Biochemist: The target is a molybdopterin cofactor biosynthesis MoaD-related C-terminal domain-containing protein from Anaerolineae.

Its sequence, possibly a single domain: MRVEREIHGVPAWLLEEYLQSLGGEIGEGRIHGRGWEAWIEKIAPYRIGSLSVGRVRLTLEGDPVEIEQILDKLAWKTLRGGG

The starting nanobody, numbered sequentially: QVQLQESGGGLVQAGGSLRLSCAASGSIFSIYDMGWYRQAPGKEREFVAGILWTGSTTYADSVKGRFTISRDNAKNTVYLQMNSLKPEDTAVYYCAVVEEDDGGRILVPPPNARYWGQGTQVTVSS

Computed backbone of the complex, before any changes:
Amino acid sequence: MRVEREIHGVPAWLLEEYLQSLGGEIGEGRIHGRGWEAWIEKIAPYRIGSLSVGRVRLTLEGDPVEIEQILDKLAWKTLRGGG
Amino acid sequence: QVQLQESGGGLVQAGGSLRLSCAASGSIFSIYDMGWYRQAPGKEREFVAGILWTGSTTYADSVKGRFTISRDNAKNTVYLQMNSLKPEDTAVYYCAVVEEDDGGRILVPPPNARYWGQGTQVTVSS
């Protein structure tokens, strides 16, 4: 199973930290957990006047049950209104 | 957790040059925006130079034209080339993960500033 999400307003370093707190380990430019793997790509931020809002693309691959659990736990940590 | 280790500091005469390195581990380095800060005795830590994940750079006015920040994502390393050094550049230099401000400049470490290196001493004698 493979899932892609675009996340706004959460810095890439914080998202990486969340995934590590969920059991991920950094290796070869990816985050490896039991039954799942993730990677993070920065995207050009939104510019609204002088305001800059960061964007990141999160990709998850692996066991569907593990991916659903990771996404559920990330939604709680990022809390993006039904995210 | 990202871990940062600075190296390359030392004693140098005014007008001389040094190259600082900051090796990163425990992270996906290519997605990080990086910066150099410095702190002289009795002063607050101040921004020196920053480099975005895109390679775009920003410098404090006091070092423009003399210092150059660069990065090598294959080596997980950021560099600070310091030329035309002055006694007022004497400080402990810190590498850090940084964030872009509202104007697109690199000015601020993340709120929990735990992504600092240990620092490396640069001493410029007259």
């Amino acid at each position: 199973m493979r899932v892609e999400r675009e996340i706004h307003g959460v810095p890439a370093w914080l998202l990486e930290e969340y995934l590590q707190s969920l059991g991920g380990e950094i290796g070869e430019g990816r985050i490896h957990g039991r039954g799942w793997e993730a990677w993070i790509e920065k995207i050009a931020p939104y510019r609204i006047g002088s305001l800059s809002v960061g964007r990141v693309r999160l990709t998850l691959e692996g066991d569907p049950v593990e991916i659903e659990q990771i996404l559920d736990k990330l939604a709680w940590k990022t809390l993006r209104g039904g995210g | 957790q990202v871990q940062l280790q600075e190296s390359g500091g030392g004693l140098v005469q005014a007008g001389g040059s040094l190259r600082l390195s900051c090796a990163a581990s425990g992270s996906i380095f290519s997605i990080y925006d990086m910066g150099w800060y410095r702190q002289a005795p009795g002063k607050e830590r101040e921004f020196v130079a920053g480099i975005l994940w895109t390679g775009s750079t920003t410098y404090a006015d006091s070092v423009k034209g003399r210092f150059t920040i660069s990065r090598d994502n294959a080596k997980n390393t950021v560099y600070l080339q310091m030329n035309s050094l002055k006694p007022e550049d004497t400080a402990v230099y810190y590498c850090a993960v940084v964030e872009e401000d509202d104007g697109g400049r690199i000015l601020v470490p993340p709120p929990n500033a735990r992504y600092w290196g240990q620092g490396t001493q640069v001493t410029v004698s007259s």

Structural biologist: All structures and outcomes here are computed, not measured.

Biochemist: What does p.Gly26Glu do in the binder's CDR1?

Structural biologist: It comes out level with the start in the prediction. Glycine grazes target Gln20 and Ile26, and glutamate only grazes Ile26, gaining no real partner. The start remains the working design.

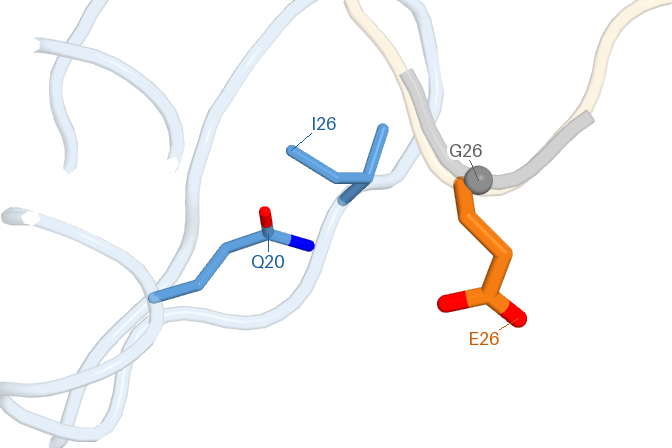
The p.Gly26Glu edit near target Gln20 and Ile26, with the old side chain gray, the new one orange and target residues blue. In every panel, a dashed line is a polar contact in that particular model; the discussion ignores those that don't recur across predictions.

Biochemist: And p.Tyr32Lys, also in CDR1?

Structural biologist: That design comes out behind in the prediction. Tyrosine lies against Trp13 and Glu16 on the target's helix and hydrogen-bonds to Glu16. With lysine, the binder cannot be placed reliably. A favorable charge apparently cannot replace the ring and its hydroxyl.

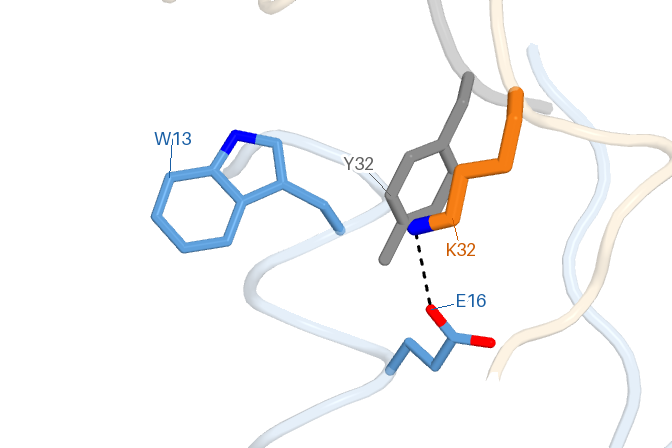
The p.Tyr32Lys edit with target Trp13 and Glu16.

Biochemist: What about p.Ser27Tyr in the same loop?

Structural biologist: The prediction puts it behind. Serine only brushes target Glu16 and Ile26, yet tyrosine leaves the pose uncertain. A large ring may crowd the loop, though those faint contacts cannot establish that.

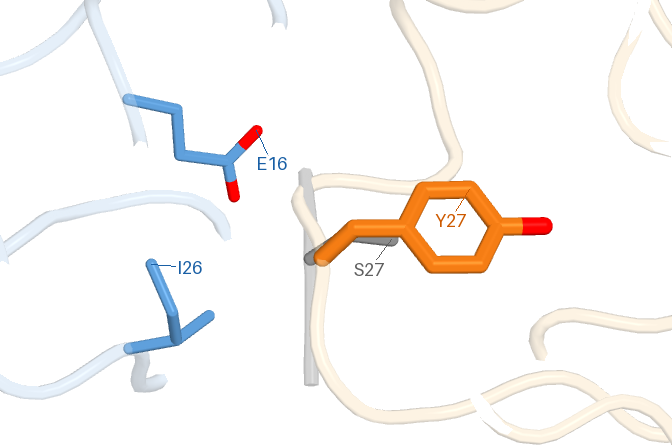
The p.Ser27Tyr edit with target Glu16 and Ile26.

Biochemist: How do p.Ser27Ile and p.Ile28Lys fare together?

Structural biologist: They come out behind, with no dependable predicted pose. Binder Ile28 nestles against target Ile26, Gly29 and Ile31, and its backbone hydrogen-bonds to Glu16. A charge probably suits that greasy patch poorly, but the bulkier residue at 27 could also contribute.

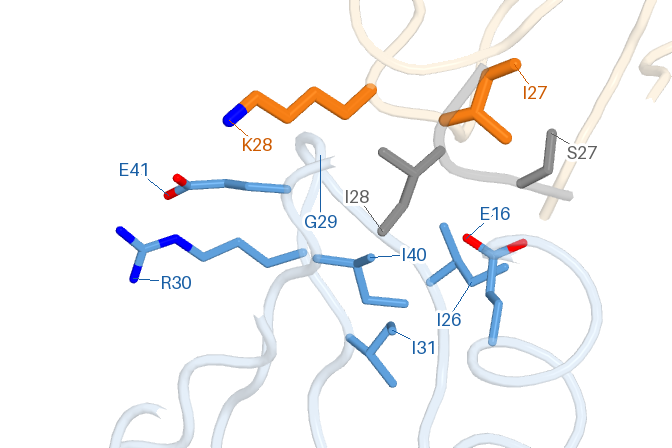
The p.Ser27Ile and p.Ile28Lys edits with target residues including Glu16, Ile26, Gly29 and Ile31.

Biochemist: In CDR3, what about p.Asp102Pro with p.Gly103Ser?

Structural biologist: The predicted result is about even, so the working design stays. Aspartate skims target Leu51 and Ser52, whereas proline rests on Leu51 and makes a backbone-to-backbone hydrogen bond with Ser52. Position 103 just grazes target Ser50 either way. The added contacts bring no clear benefit.

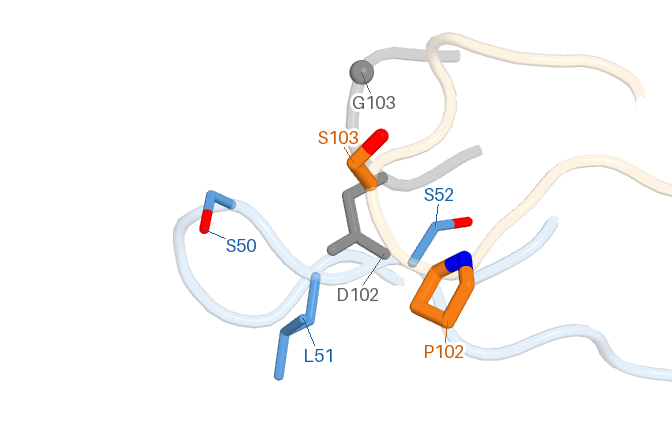
The p.Asp102Pro and p.Gly103Ser edits with target Ser50, Leu51 and Ser52.

Biochemist: And p.Tyr32Phe with p.Tyr115Asp, in CDR3?

Structural biologist: This pair falls behind in the prediction, and its placement is unreliable. Both tyrosines touch target Trp13, with Tyr32 hydrogen-bonding to Glu16 and Tyr115 to Glu17. Phenylalanine lacks the hydroxyl, while aspartate brings negative charge toward an acidic helix. Either could be costly.

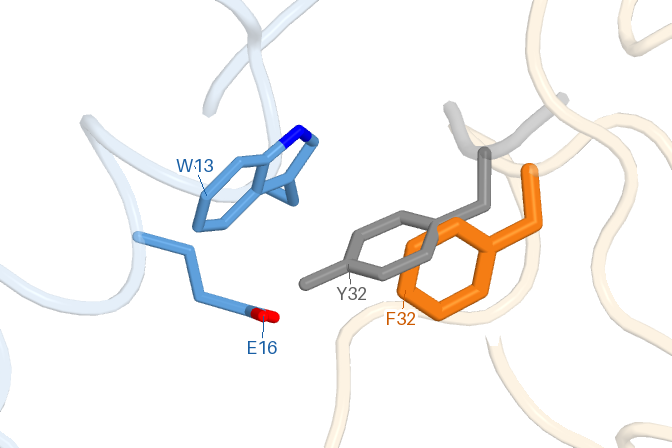
The p.Tyr32Phe edit with target Trp13 and Glu16.

Biochemist: What does p.Ile28Asn do?

Structural biologist: It comes out behind, without a convincing predicted pose. Asparagine is close to isoleucine in size but polar. This single edit suggests that the patch around target Ile26 and Ile31 needs a hydrophobic partner.

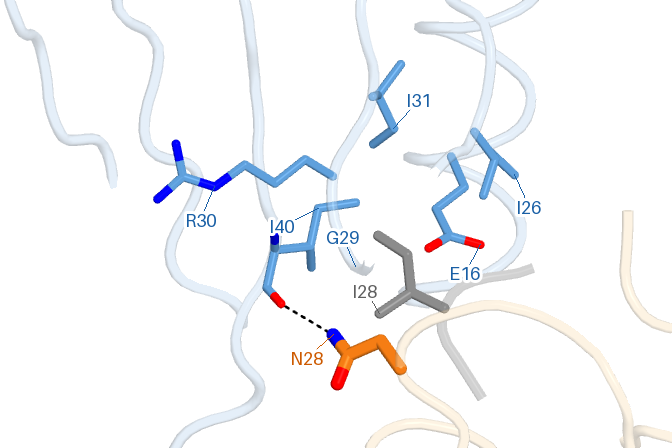
The p.Ile28Asn edit with target residues including Ile26, Gly29 and Ile31.

Biochemist: And p.Gly26Ile?

Structural biologist: Behind the working design in the prediction. Glycine has only faint contacts to lose, so they don't explain why the pose becomes doubtful. Since glutamate is tolerated, the trouble may be isoleucine's branching or greasiness.

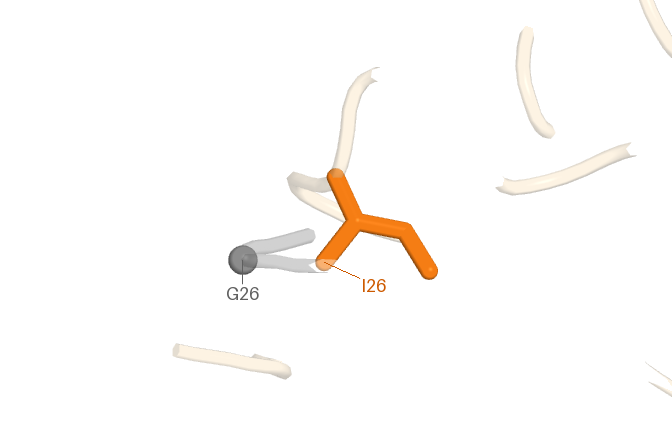
The p.Gly26Ile edit, with no target residue close enough to draw.

Biochemist: How about p.Ser27Asp with p.Arg114Phe in CDR3?

Structural biologist: The prediction has them behind and cannot settle on a pose. Binder Arg114 forms a salt bridge with target Glu17, which phenylalanine cannot do, and aspartate at 27 could repel target Glu16. Their effects cannot be separated.

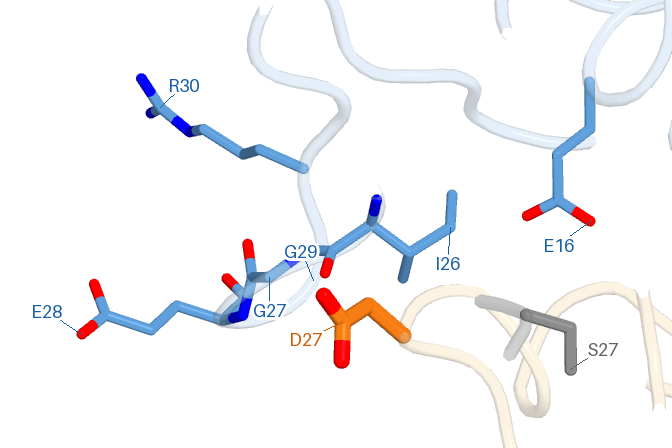
The p.Ser27Asp edit, laid onto the earlier pose, with target residues including Glu16, Ile26 and Glu28.

Biochemist: What happens with p.Trp53Glu in CDR2 plus p.Gly103His?

Structural biologist: That design also comes out behind, its predicted placement uncertain. Binder Trp53 leans on target Lys42 and Ile43, and glutamate lacks its broad nonpolar face, even if the charge suits lysine. Histidine also adds bulk near target Ser50, so the cause is ambiguous.

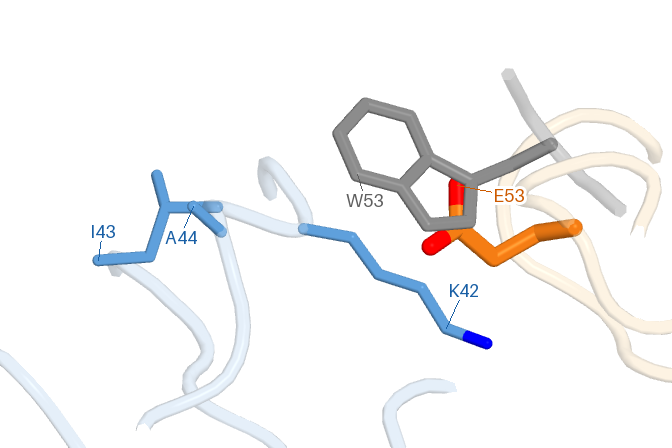
The p.Trp53Glu edit with target Lys42, Ile43 and Ala44.

Biochemist: And p.Gly26Asp with p.Glu99Lys in CDR3?

Structural biologist: They come out ahead in the prediction, giving a new working design. Asp26 merely grazes target Ile26. At 99, glutamate's hydrogen bond to target Trp13 gives way to lysine lying against it, a plausible fit for a long cationic side chain and an aromatic ring, though neither edit is isolated.

The pose also shifts. Binder Ile31 trades packing on target Ala12 for Lys42, and binder Glu100 gains contact with Pro11 and a hydrogen bond to Ala12's backbone. Binder Tyr32 leaves Trp13, and Ile28 loses its backbone bond to Glu16.

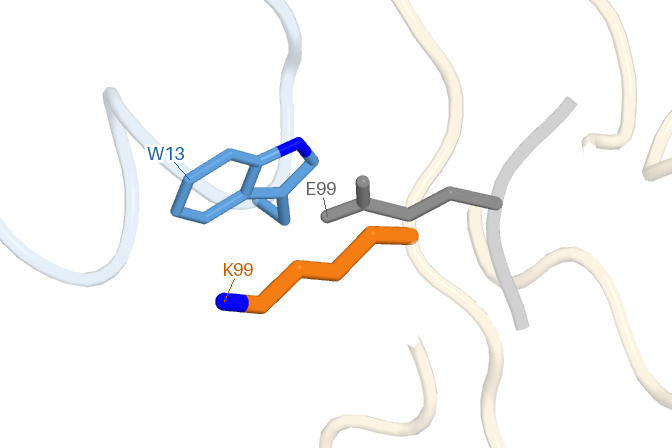
The p.Glu99Lys edit with target Trp13, the old binder laid onto the new pose.

Biochemist: From there, what do p.Ile28Leu and p.Asp102Ser do?

Structural biologist: The prediction places them ahead, and both are kept. In the shifted pose, binder Ile28 touches target Glu16 and Gly29; leucine also reaches Arg30 and Ile31. Ser102 retains the backbone hydrogen bond that aspartate now makes with target Gly54 and adds contact with Gly9. Either closer fit could explain the gain.

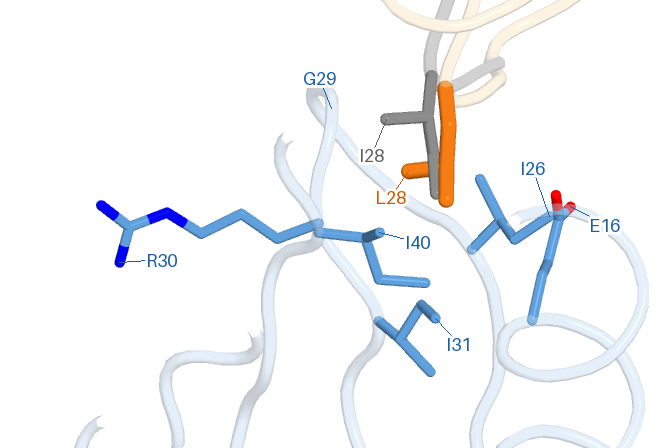
The p.Ile28Leu edit with target residues including Glu16, Gly29, Arg30 and Ile31.

Biochemist: What about the reversions p.Lys99Glu and p.Ser102Asp?

Structural biologist: They come out far behind in the prediction. Position 99 moves from target Trp13 to Pro11, and 102 loses Gly9 and Gly54, only skimming Gly49 and Ser50. As the pose shifts, binder Tyr32 and Val97 pick up Trp13, but binder Ile31 loses its backbone bond to Lys42, and Asp26 approaches the like-charged Glu16. One or both replaced residues probably hold the better pose.

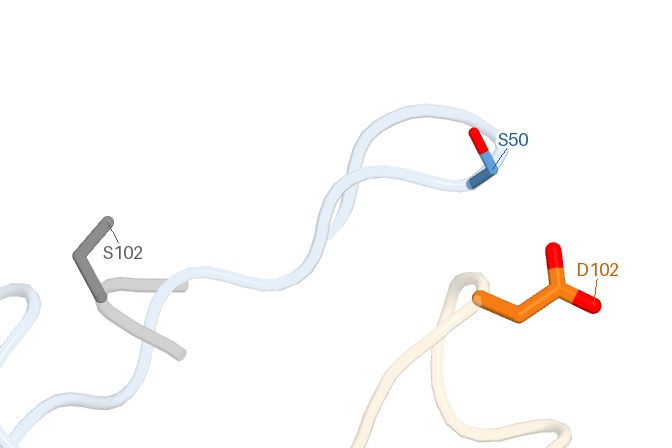
The p.Ser102Asp edit with target Ser50, the old binder laid onto the new pose.

Biochemist: And p.Lys99Arg with p.Arg114Gly?

Structural biologist: Far behind, with no trustworthy predicted pose. Lys99 and Arg114 both lie against target Trp13, and Arg114 now forms salt bridges with Glu16 and Glu17. Glycine forfeits that whole side chain, which seems the larger loss, but arginine at 99 is not assessed alone.

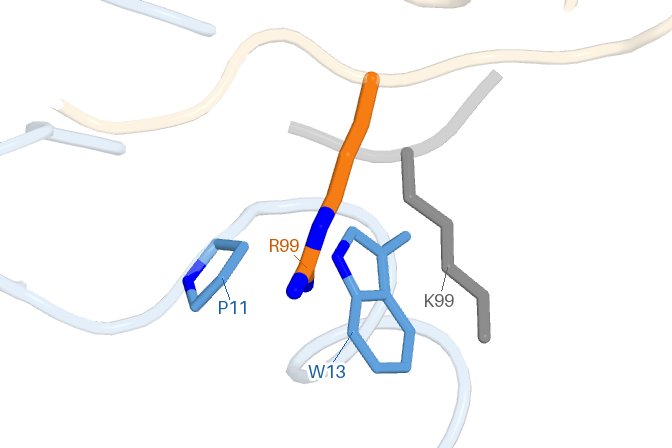
The p.Lys99Arg edit, laid onto the earlier pose, with target Pro11 and Trp13.

Biochemist: How does p.Ser27His with p.Ser102Val compare?

Structural biologist: The prediction leaves it far behind. Valine keeps serine's contacts and adds target Pro11, while histidine gains contact with target Glu28. However, binder Leu28 loses target Arg30 and Ile31, and Asp26 nears Glu16. Displacement of CDR1 may outweigh the new contacts, though either edit could be responsible.

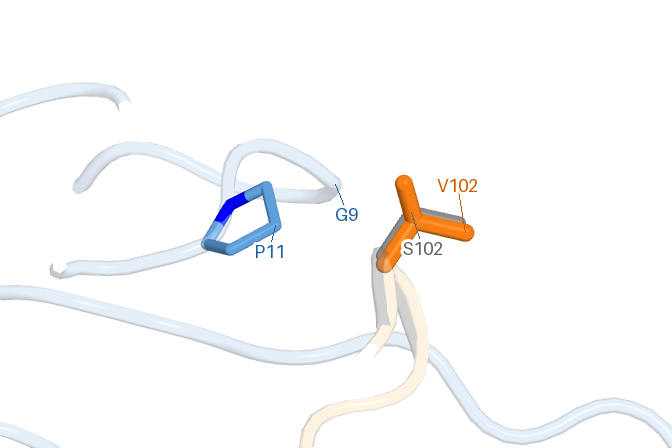
The p.Ser102Val edit with target Gly9 and Pro11.

Biochemist: What about p.Pro111Ser in CDR3?

Structural biologist: It comes out ahead in the prediction and joins the working design. Neither residue touches the target consistently, so contacts don't explain it. Removing proline's constraint might let the loop settle differently.

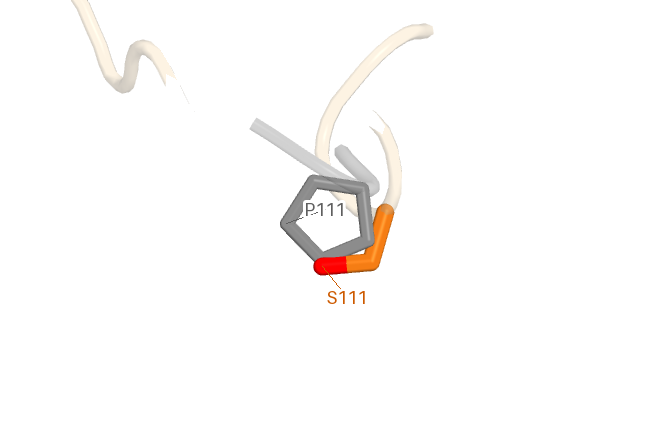
The p.Pro111Ser edit, the old binder laid onto the new pose, with no target residue close enough to draw.

Biochemist: And p.Thr54Asp in CDR2?

Structural biologist: Ahead in the prediction, so it is carried forward. Neither side chain has a lasting target contact. The neighboring binder Trp53 touches target Lys42, so nearby negative charge might help, but that is conjecture.

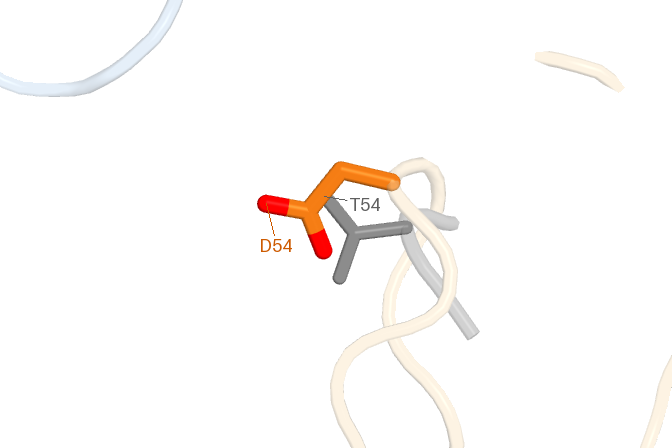
The p.Thr54Asp edit, with no target residue close enough to draw.

Biochemist: Which design is best overall?

Structural biologist: The one combining p.Gly26Asp, p.Ile28Leu, p.Thr54Asp, p.Glu99Lys, p.Asp102Ser and p.Pro111Ser. It comes out far ahead of the start, with a confidently predicted interface.

Its sequence: QVQLQESGGGLVQAGGSLRLSCAASDSLFSIYDMGWYRQAPGKEREFVAGILWDGSTTYADSVKGRFTISRDNAKNTVYLQMNSLKPEDTAVYYCAVVKEDSGGRILVPPSNARYWGQGTQVTVSS

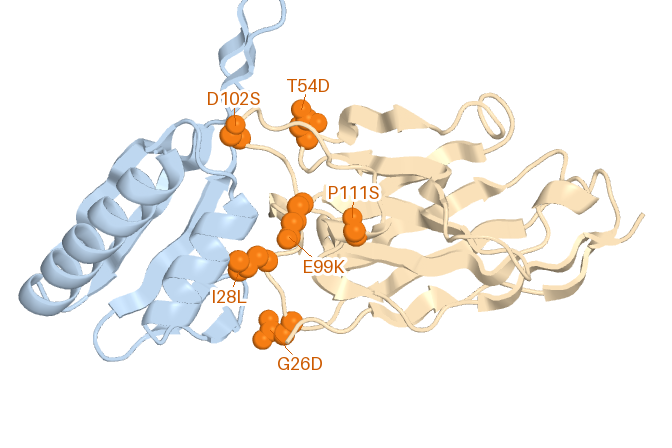
The final complex, target pale blue and binder pale orange, with side chains that differ from the start as orange spheres.

Biochemist: What does this target want from a binder?

Structural biologist: On the target's helix, the predictions favor long, positive side chains against Trp13, namely binder Lys99 and Arg114, the latter also pairing with Glu16 and Glu17. Binder Tyr32 supplies a ring and a hydrogen bond to Glu16. The patch around target Ile26 and Ile31 suits an aliphatic residue at 28, leucine in the best design.

Target Lys42 is met by nonpolar binder Ile31 and Trp53 and by salt bridges from Asp33 and Glu100, although of these only Trp53 is ever edited. Small residues at binder 102 and 103 make backbone hydrogen bonds to target Gly54 and Ser52, while Asp26 ends up bonding to the backbone of target Glu28. Binder Ser111 and Asp54 are favored without steady contacts.

The predictions disfavor polar residues at 28, lysine at 32 and isoleucine at 26. Every design replacing Ser27, Trp53 or Arg114 also falls behind, mostly alongside another edit, so keeping them is the cautious choice.